User: Which surface of the target does this antibody cover? The target is a FecR N-terminal domain-containing protein from Pseudomonas turukhanskensis, and the binder is an Fv with a heavy chain (HC) and a light chain (LC).

Target: MAMNERDPANNSVIKKAAYWVLRLHEEDCGVAERQAFAVWVQTNPEHAFEYAKMLEIWDQSERLPAVMKQRL

Starting design: VH: EVQLVQSGAEVKKPGESLKISCKGSGYSLLYSFIGWVRQMPGKGLEWMGVIYPNKSLTRYSPSFQGQVTISADKSISTAYLQWSSLKASDTAMYYCARLELTLYDGILELGLDVWGKGTTVTVSS VL: QSVLTQPPSASGTPGQRVTISCSGSSSKFGKSSIYWYQQLPGTAPKLFIYRNNERPSGVPDRFSGSKSGTSASLAISGLRSEDEADYYCAASDISRMGVVFGTGTKVTVL

Co-folded model of the target and the binder:
């Protein structure tokens, strides 16, 4: 029943999605990193869906005070 | 040529179930994102949701979550939009369209580059 | 609150230039590219502009798009009777893997 949560490949995609949501919101994210994101998100439609889910979570956290999400 | 072929017009009564279809012509839908769009008579376009048919991955617009079911049958390259209990307010044109994901400078973009001709659904007593 | 606002109608005589505005209130609108769809009477929508100002093959160059800040517009130069249609702007809603449509503008050729 918890096979998906213990699946190393699924955990890796979720971690990558979280990484990319965080990284892409940093002001110092450069062209090379944006290129790496492009490759990753287009490799597998599951990557796009997991990124979308994580972005939704991020967007909900944007209701926190601006000082918590401002300038790096 | 890539085409999306939608099932024919439907005339139904309130409370009845309905499943309409969208099939790729000249290619397989399995590796495409397929979206559904509603247009009520005389009204604008409303996004309903998307499916990736190969793995039945779905996401819905909040207005349609729990109101319809988007599904696919990968053995026949077909996506579906389904109601368990139709209402008169479901009277509308329903389009399927291919949702193309592209990137520019690390920003994801989504566009609807191929549209079906639509399925008219009329729900009346 | 994800609504793209367009004027309900616009009109012109043949040969005139008609512009249609599209505006959003979300901070995400400022980063998102705007797409435009033409819907001729009784037909399915057709992609007319992508990435703010790009035209798919087969779309005449008298159609042009632009975006500045929270506002985008579609311009139709040299208006023709066949341009009479509904026009919708749209933006990407990545968190939903979907599209947000504008309210639509009916263009009438007088």
């Amino acid at each position: 029943m918890a096979m998906n949560e213990r699946d190393p490949a699924n955990n890796s995609v979720i971690k990558k999605a979280a990484y990319w949501v965080l990284r892409l919101h940093e002001e110092d994210c450069g062209v090379a990193e944006r290129q790496a994101f492009a490759v990753w998100v287009q490799t597998n439609p599951e990557h796009a869906f997991e990124y979308a889910k994580m972005l939704e979570i991020w967007d909900q956290s944007e209701r926190l005070p601006a000082v918590m999400k401002q300038r790096l | 040529e890539v085409q999306l072929v939608q099932s024919g017009a439907e005339v139904k009564k309130p409370g009845e179930s309905l499943k309409i279809s969208c099939k790729g012509s000249g290619y397989s839908l399995l590796y495409s994102f397929i979206g559904w769009v509603r247009q009520m008579p005389g009204k604008g376009l409303e996004w309903m949701g998307v499916i990736y048919p190969n793995k039945s991955l779905t996401r819905y617009s909040p207005s349609f979550q729990g109101q319809v079911t988007i599904s696919a049958d990968k053995s026949i390259s077909t996506a579906y939009l389904q109601w368990s209990s139709l209402k008169a307010s479901d009277t509308a044109m329903y389009y399927c369209a291919r949702l193309e994901l592209t990137l520019y400078d690390g920003i994801l973009e989504l566009g609807l580059d191929v549209w079906g001709k639509g399925t008219t659904v009329t729900v009346s007593s | 609150q994800s609504v793209l606002t367009q004027p309900p109608s616009a009109s012109g005589t043949p040969g005139q230039r008609v512009t249609i505005s599209c505006s959003g209130s979300s901070s995400k609108f400022g980063k998102s590219s705007i797409y435009w769809y033409q819907q001729l009477p009784g037909t399915a929508p057709k992609l007319f502009i992508y990435r703010n100002n790009e035209r798919p093959s087969g779309v005449p160059d008298r159609f042009s798009g632009s975006k500045s800040g929270t506002s985008a517009s579609l311009a139709i130069s040299g208006l023709r009777s066949e341009d009479e249609a509904d026009y919708y702007c749209a933006a990407s809603d990545i968190s939903r893997m979907g599209v947000v449509f504008g309210t639509g503008t009916k263009v009438t050729v007088l």

Advisor: It covers a mostly helical surface, where the target's F37, V41, P45, F49, Y51 and L55 offer nonpolar patches beside the acidic E46, E56 and D59. All structures and binding effects here are computed, not measured. Numbering is sequential along each chain rather than by an antibody scheme, and residues without an HC or LC label are the target's.

User: What does the first trial, L to A at HC position 57, do?

Advisor: The variant is less likely to bind, by the model. HC L57, in CDR-H2, rests against E46 and F49, and with alanine no reliable binding arrangement emerges. A methyl group probably covers too little of that surface. The starting sequence remains the working design, the best so far and the basis for each comparison.

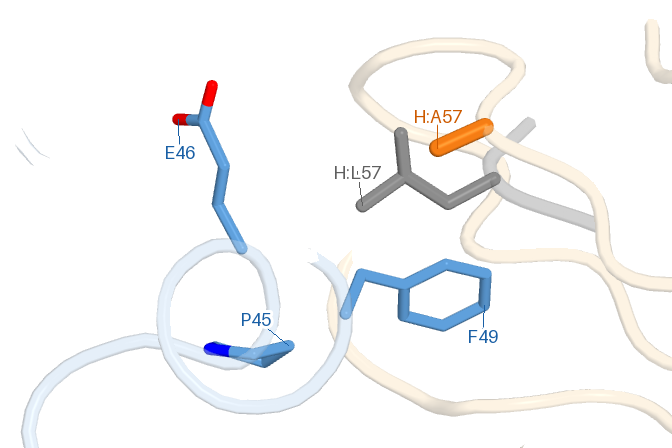
L to A at HC position 57 near P45, E46 and F49, with the old side chain gray, the new one orange and target residues blue. Each close-up shows one of several predicted models, with close polar atoms joined by dashes; the description keeps to bonds found in a majority of the models.

User: And D to Q at HC position 105?

Advisor: Predicted binding is about the same, so the substitution is not kept. This CDR-H3 aspartate only grazes R34, and glutamine finds no lasting partner. HC L103 also loses touch with Q42, at no evident cost.

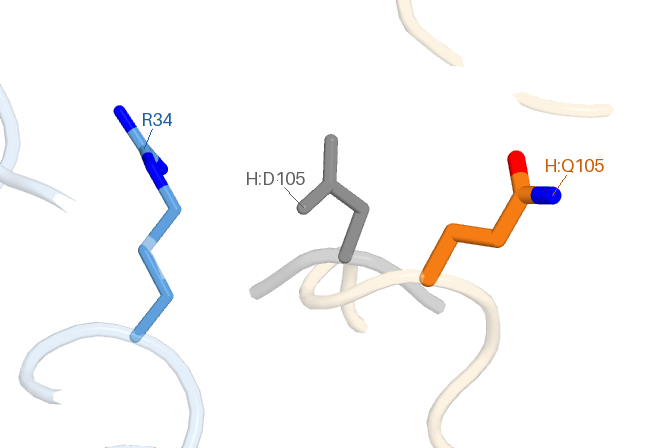
D to Q at HC position 105, beside R34.

User: What about F to E at HC position 33?

Advisor: It underperforms in silico and is dropped. The CDR-H1 phenylalanine lies against P45 and F49, whereas the glutamate variant cannot be placed with confidence. A charged group is probably a poor partner for those two nonpolar rings.

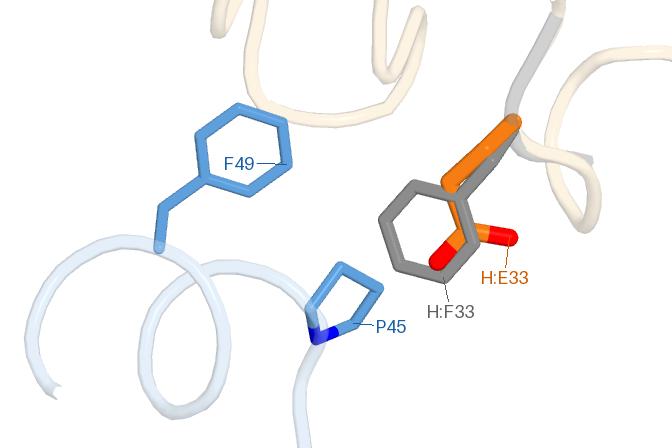
F to E at HC position 33 near P45 and F49, with the variant overlaid on the earlier design's pose.

User: How does L to V at HC position 57 fare?

Advisor: Predicted binding is weaker, so leucine stays. As with alanine, the modelled complex becomes uncertain. Valine is still hydrophobic, which suggests that meeting E46 and F49 also takes leucine's reach or shape.

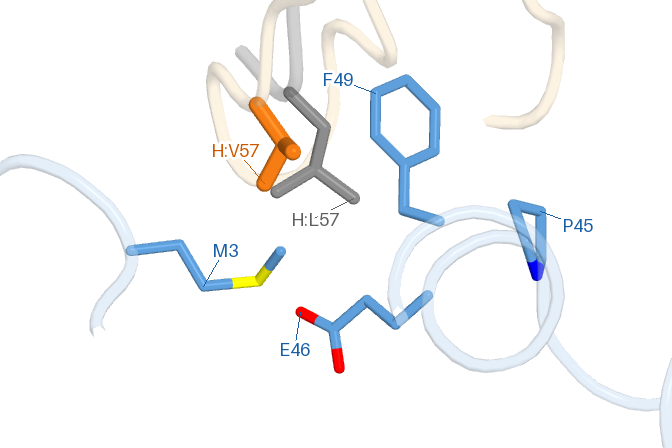
L to V at HC position 57, with M3, P45, E46 and F49.

User: What happens with S to Y at LC position 95?

Advisor: It performs about equally in silico and is not adopted. In CDR-L3, tyrosine keeps serine's contacts with L55 and E56 and adds a hydrogen bond to D59. However, neighboring LC I94 loses Y51 and L55, so gain and loss may cancel.

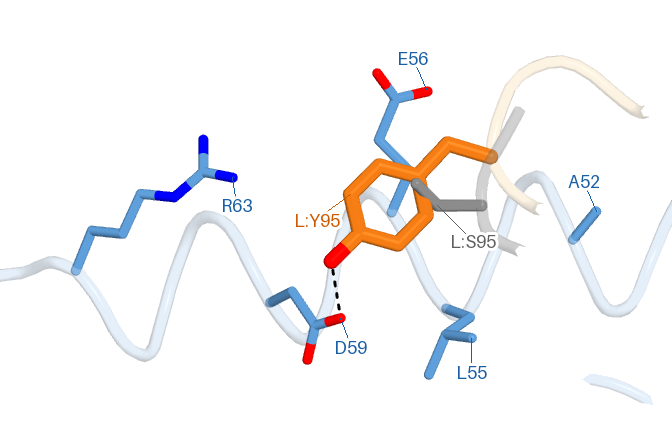
S to Y at LC position 95, among A52, L55, E56, D59 and R63.

User: And L to V at HC position 103?

Advisor: This substitution is predicted to stabilize the complex, and it enters the working design. Valine touches F37, A38 and Q42 just as leucine does, while HC D105 now forms a salt bridge with R34. The shorter side chain may let CDR-H3 settle where those charges can pair.

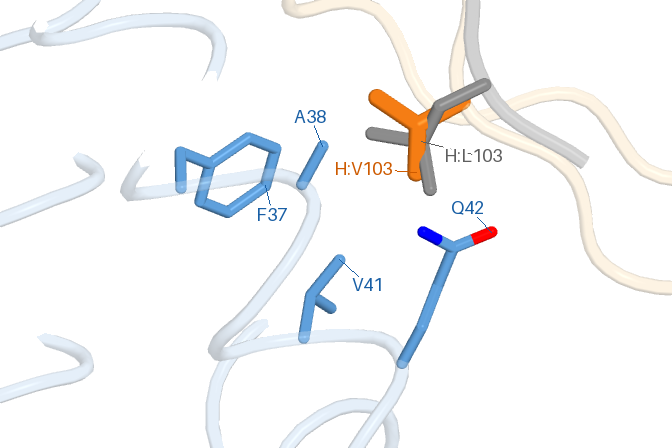
L to V at HC position 103, facing F37, A38, V41 and Q42.

User: What does G to L at HC position 106 do?

Advisor: The model rates it less likely to bind, so glycine stays. This CDR-H3 glycine just brushes L24, R34 and F37. Leucine presses against V31, R34 and Q35, and the salt bridge from HC D105 to R34 disappears. The added bulk plausibly displaces the loop, costing more than the new packing returns.

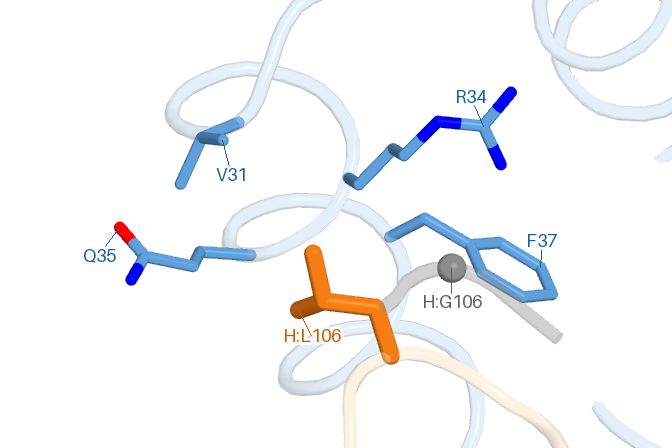
G to L at HC position 106, near V31, R34, Q35 and F37.

User: How about R to F at LC position 96?

Advisor: Predicted binding hardly changes, and arginine remains. Its salt bridge from CDR-L3 to E56 is lost, and phenylalanine makes no consistent contact. Elsewhere, HC L57 gains P45 and LC I94 gains A52, while HC L108 loses F37. The bridge seems dispensable, perhaps because HC R59 also pairs with E56.

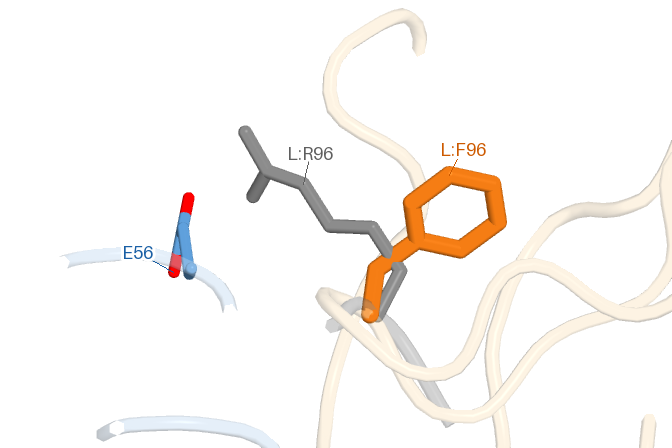
R to F at LC position 96, beside E56.

User: And R to Y at HC position 59?

Advisor: That is predicted to destabilize the complex and is set aside. The CDR-H2 arginine lies along F49 and K53 and forms a salt bridge with E56. Tyrosine retains F49 but loses K53 and offers E56 only a neutral hydrogen bond. Arginine's combination of length and charge probably suits this spot better.

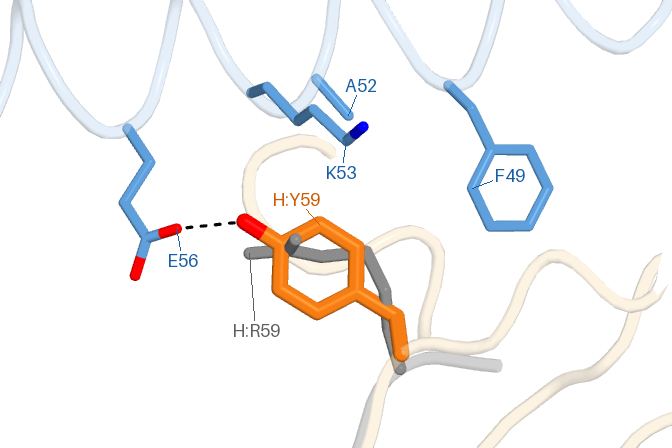
R to Y at HC position 59, with F49, A52, K53 and E56.

User: What comes of S to P at LC position 95?

Advisor: Predicted binding is stronger, and proline joins HC V103 in the working design. By this stage serine touches only E56, whereas proline contacts both L55 and E56. Its compact nonpolar ring suits L55 and may also steady CDR-L3.

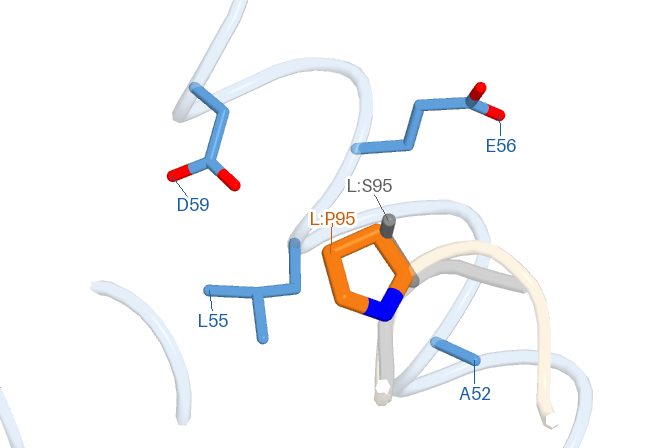
S to P at LC position 95, near A52, L55, E56 and D59.

User: What about L to I at HC position 29?

Advisor: The variant is about as likely to bind, by the model, and is not kept. Neither side chain at this CDR-H1 position engages the target consistently. HC K55 stops packing against E46, with no apparent penalty.

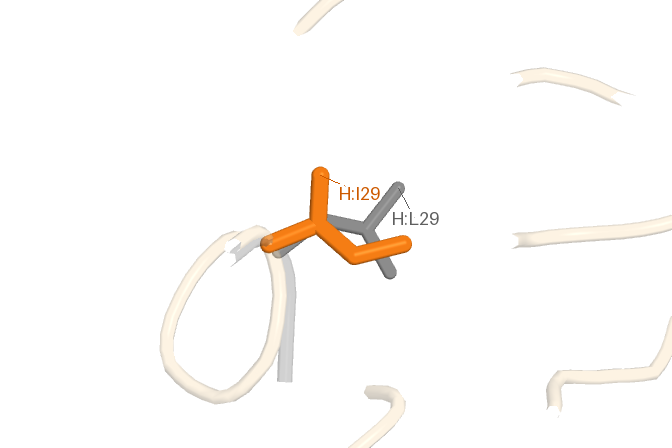
L to I at HC position 29, with no target residue close enough to show.

User: How does F to Y at HC position 33 fare?

Advisor: It outperforms the working design in silico and is carried forward. Tyrosine keeps the ring contacts with P45 and F49, and both HC K55 and HC L57 now reach P45. No hydrogen bond from the added hydroxyl to the target appears, so the benefit may come from closer packing around P45.

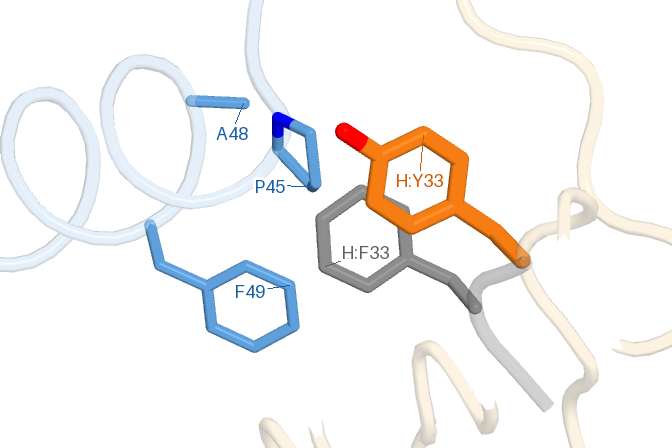
F to Y at HC position 33, facing P45, A48 and F49.

User: And G to A at LC position 30?

Advisor: Predicted binding is essentially unchanged, so glycine stays. Neither residue at this CDR-L1 position holds a contact with the target, leaving the extra methyl little to contribute.

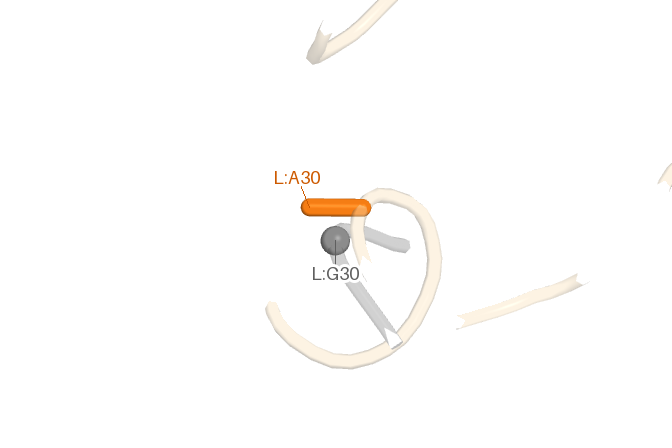
G to A at LC position 30, with no target residue within drawing range.

User: What does P to N at LC position 95 do?

Advisor: It underperforms in silico, and proline is retained. Asparagine still touches E56 and hydrogen-bonds to D59, but gives up L55. Neither tyrosine nor asparagine gains overall by bonding to D59. Covering L55 without disturbing LC I94, perhaps helped by proline's rigidity, appears more valuable.

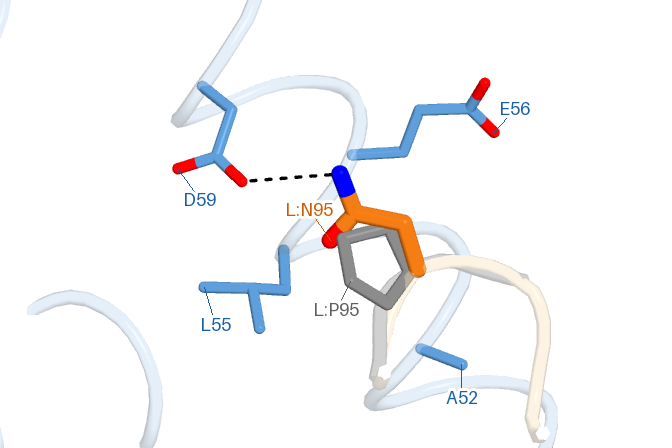
P to N at LC position 95, among A52, L55, E56 and D59.

User: And R to Y at LC position 96?

Advisor: It is predicted to leave the complex about as stable, and is not adopted. Tyrosine replaces the salt bridge with a hydrogen bond and packing against E56. Together with the phenylalanine result, this suggests that the position does not need a charge.

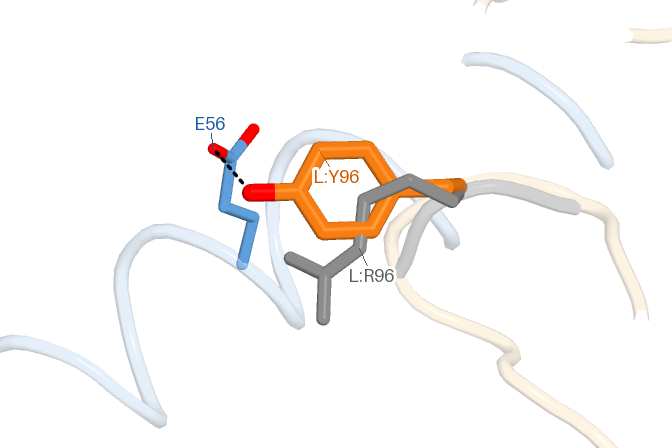
R to Y at LC position 96, beside E56.

User: Which design comes out best overall?

Advisor: The best combines L to V at HC position 103, S to P at LC position 95 and F to Y at HC position 33. Its predicted binding is far stronger than the starting design's, and its interface is modelled with confidence.

Final design: VH: EVQLVQSGAEVKKPGESLKISCKGSGYSLLYSYIGWVRQMPGKGLEWMGVIYPNKSLTRYSPSFQGQVTISADKSISTAYLQWSSLKASDTAMYYCARLELTVYDGILELGLDVWGKGTTVTVSS VL: QSVLTQPPSASGTPGQRVTISCSGSSSKFGKSSIYWYQQLPGTAPKLFIYRNNERPSGVPDRFSGSKSGTSASLAISGLRSEDEADYYCAASDIPRMGVVFGTGTKVTVL

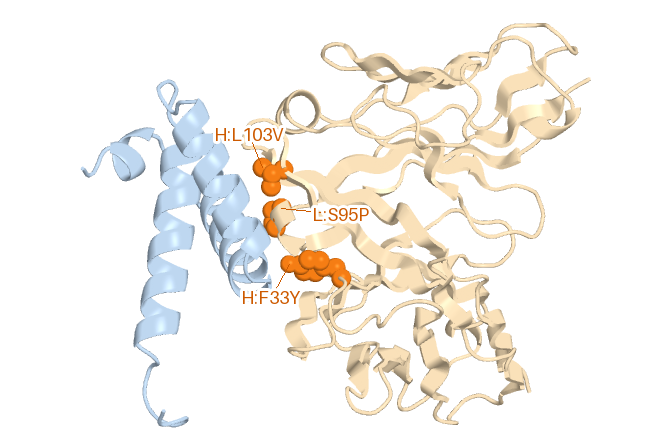
The whole final complex, with the target pale blue, the binder pale orange and side chains that differ from the start as orange spheres.

User: So what does this target want from a binder?

Advisor: The predictions favor close nonpolar cover over P45 and F49, from an aromatic ring at HC position 33, preferably tyrosine, and leucine at HC position 57. They favor arginine at HC position 59, spanning F49, K53 and E56. In CDR-H3, they prefer the compact HC V103 against F37 and A38, with HC G106 leaving room for HC D105 to pair with R34. At LC position 95, proline against L55 does best.

Other modelled contacts, untested by substitution, include HC V50 on F49, HC Y52 on P45, HC L108 and LC I94 on Y51, LC M97 on A48, F49 and A52, and salt bridges from HC K55 to E46 and LC K28 to D59. HC position 29 and LC positions 30 and 96 tolerate the changes tried.

The predictions disfavor glutamate at HC position 33, shorter side chains at HC position 57, bulk at HC position 106, and trading the charge of HC R59 or the packing of LC P95 for a neutral hydrogen bond.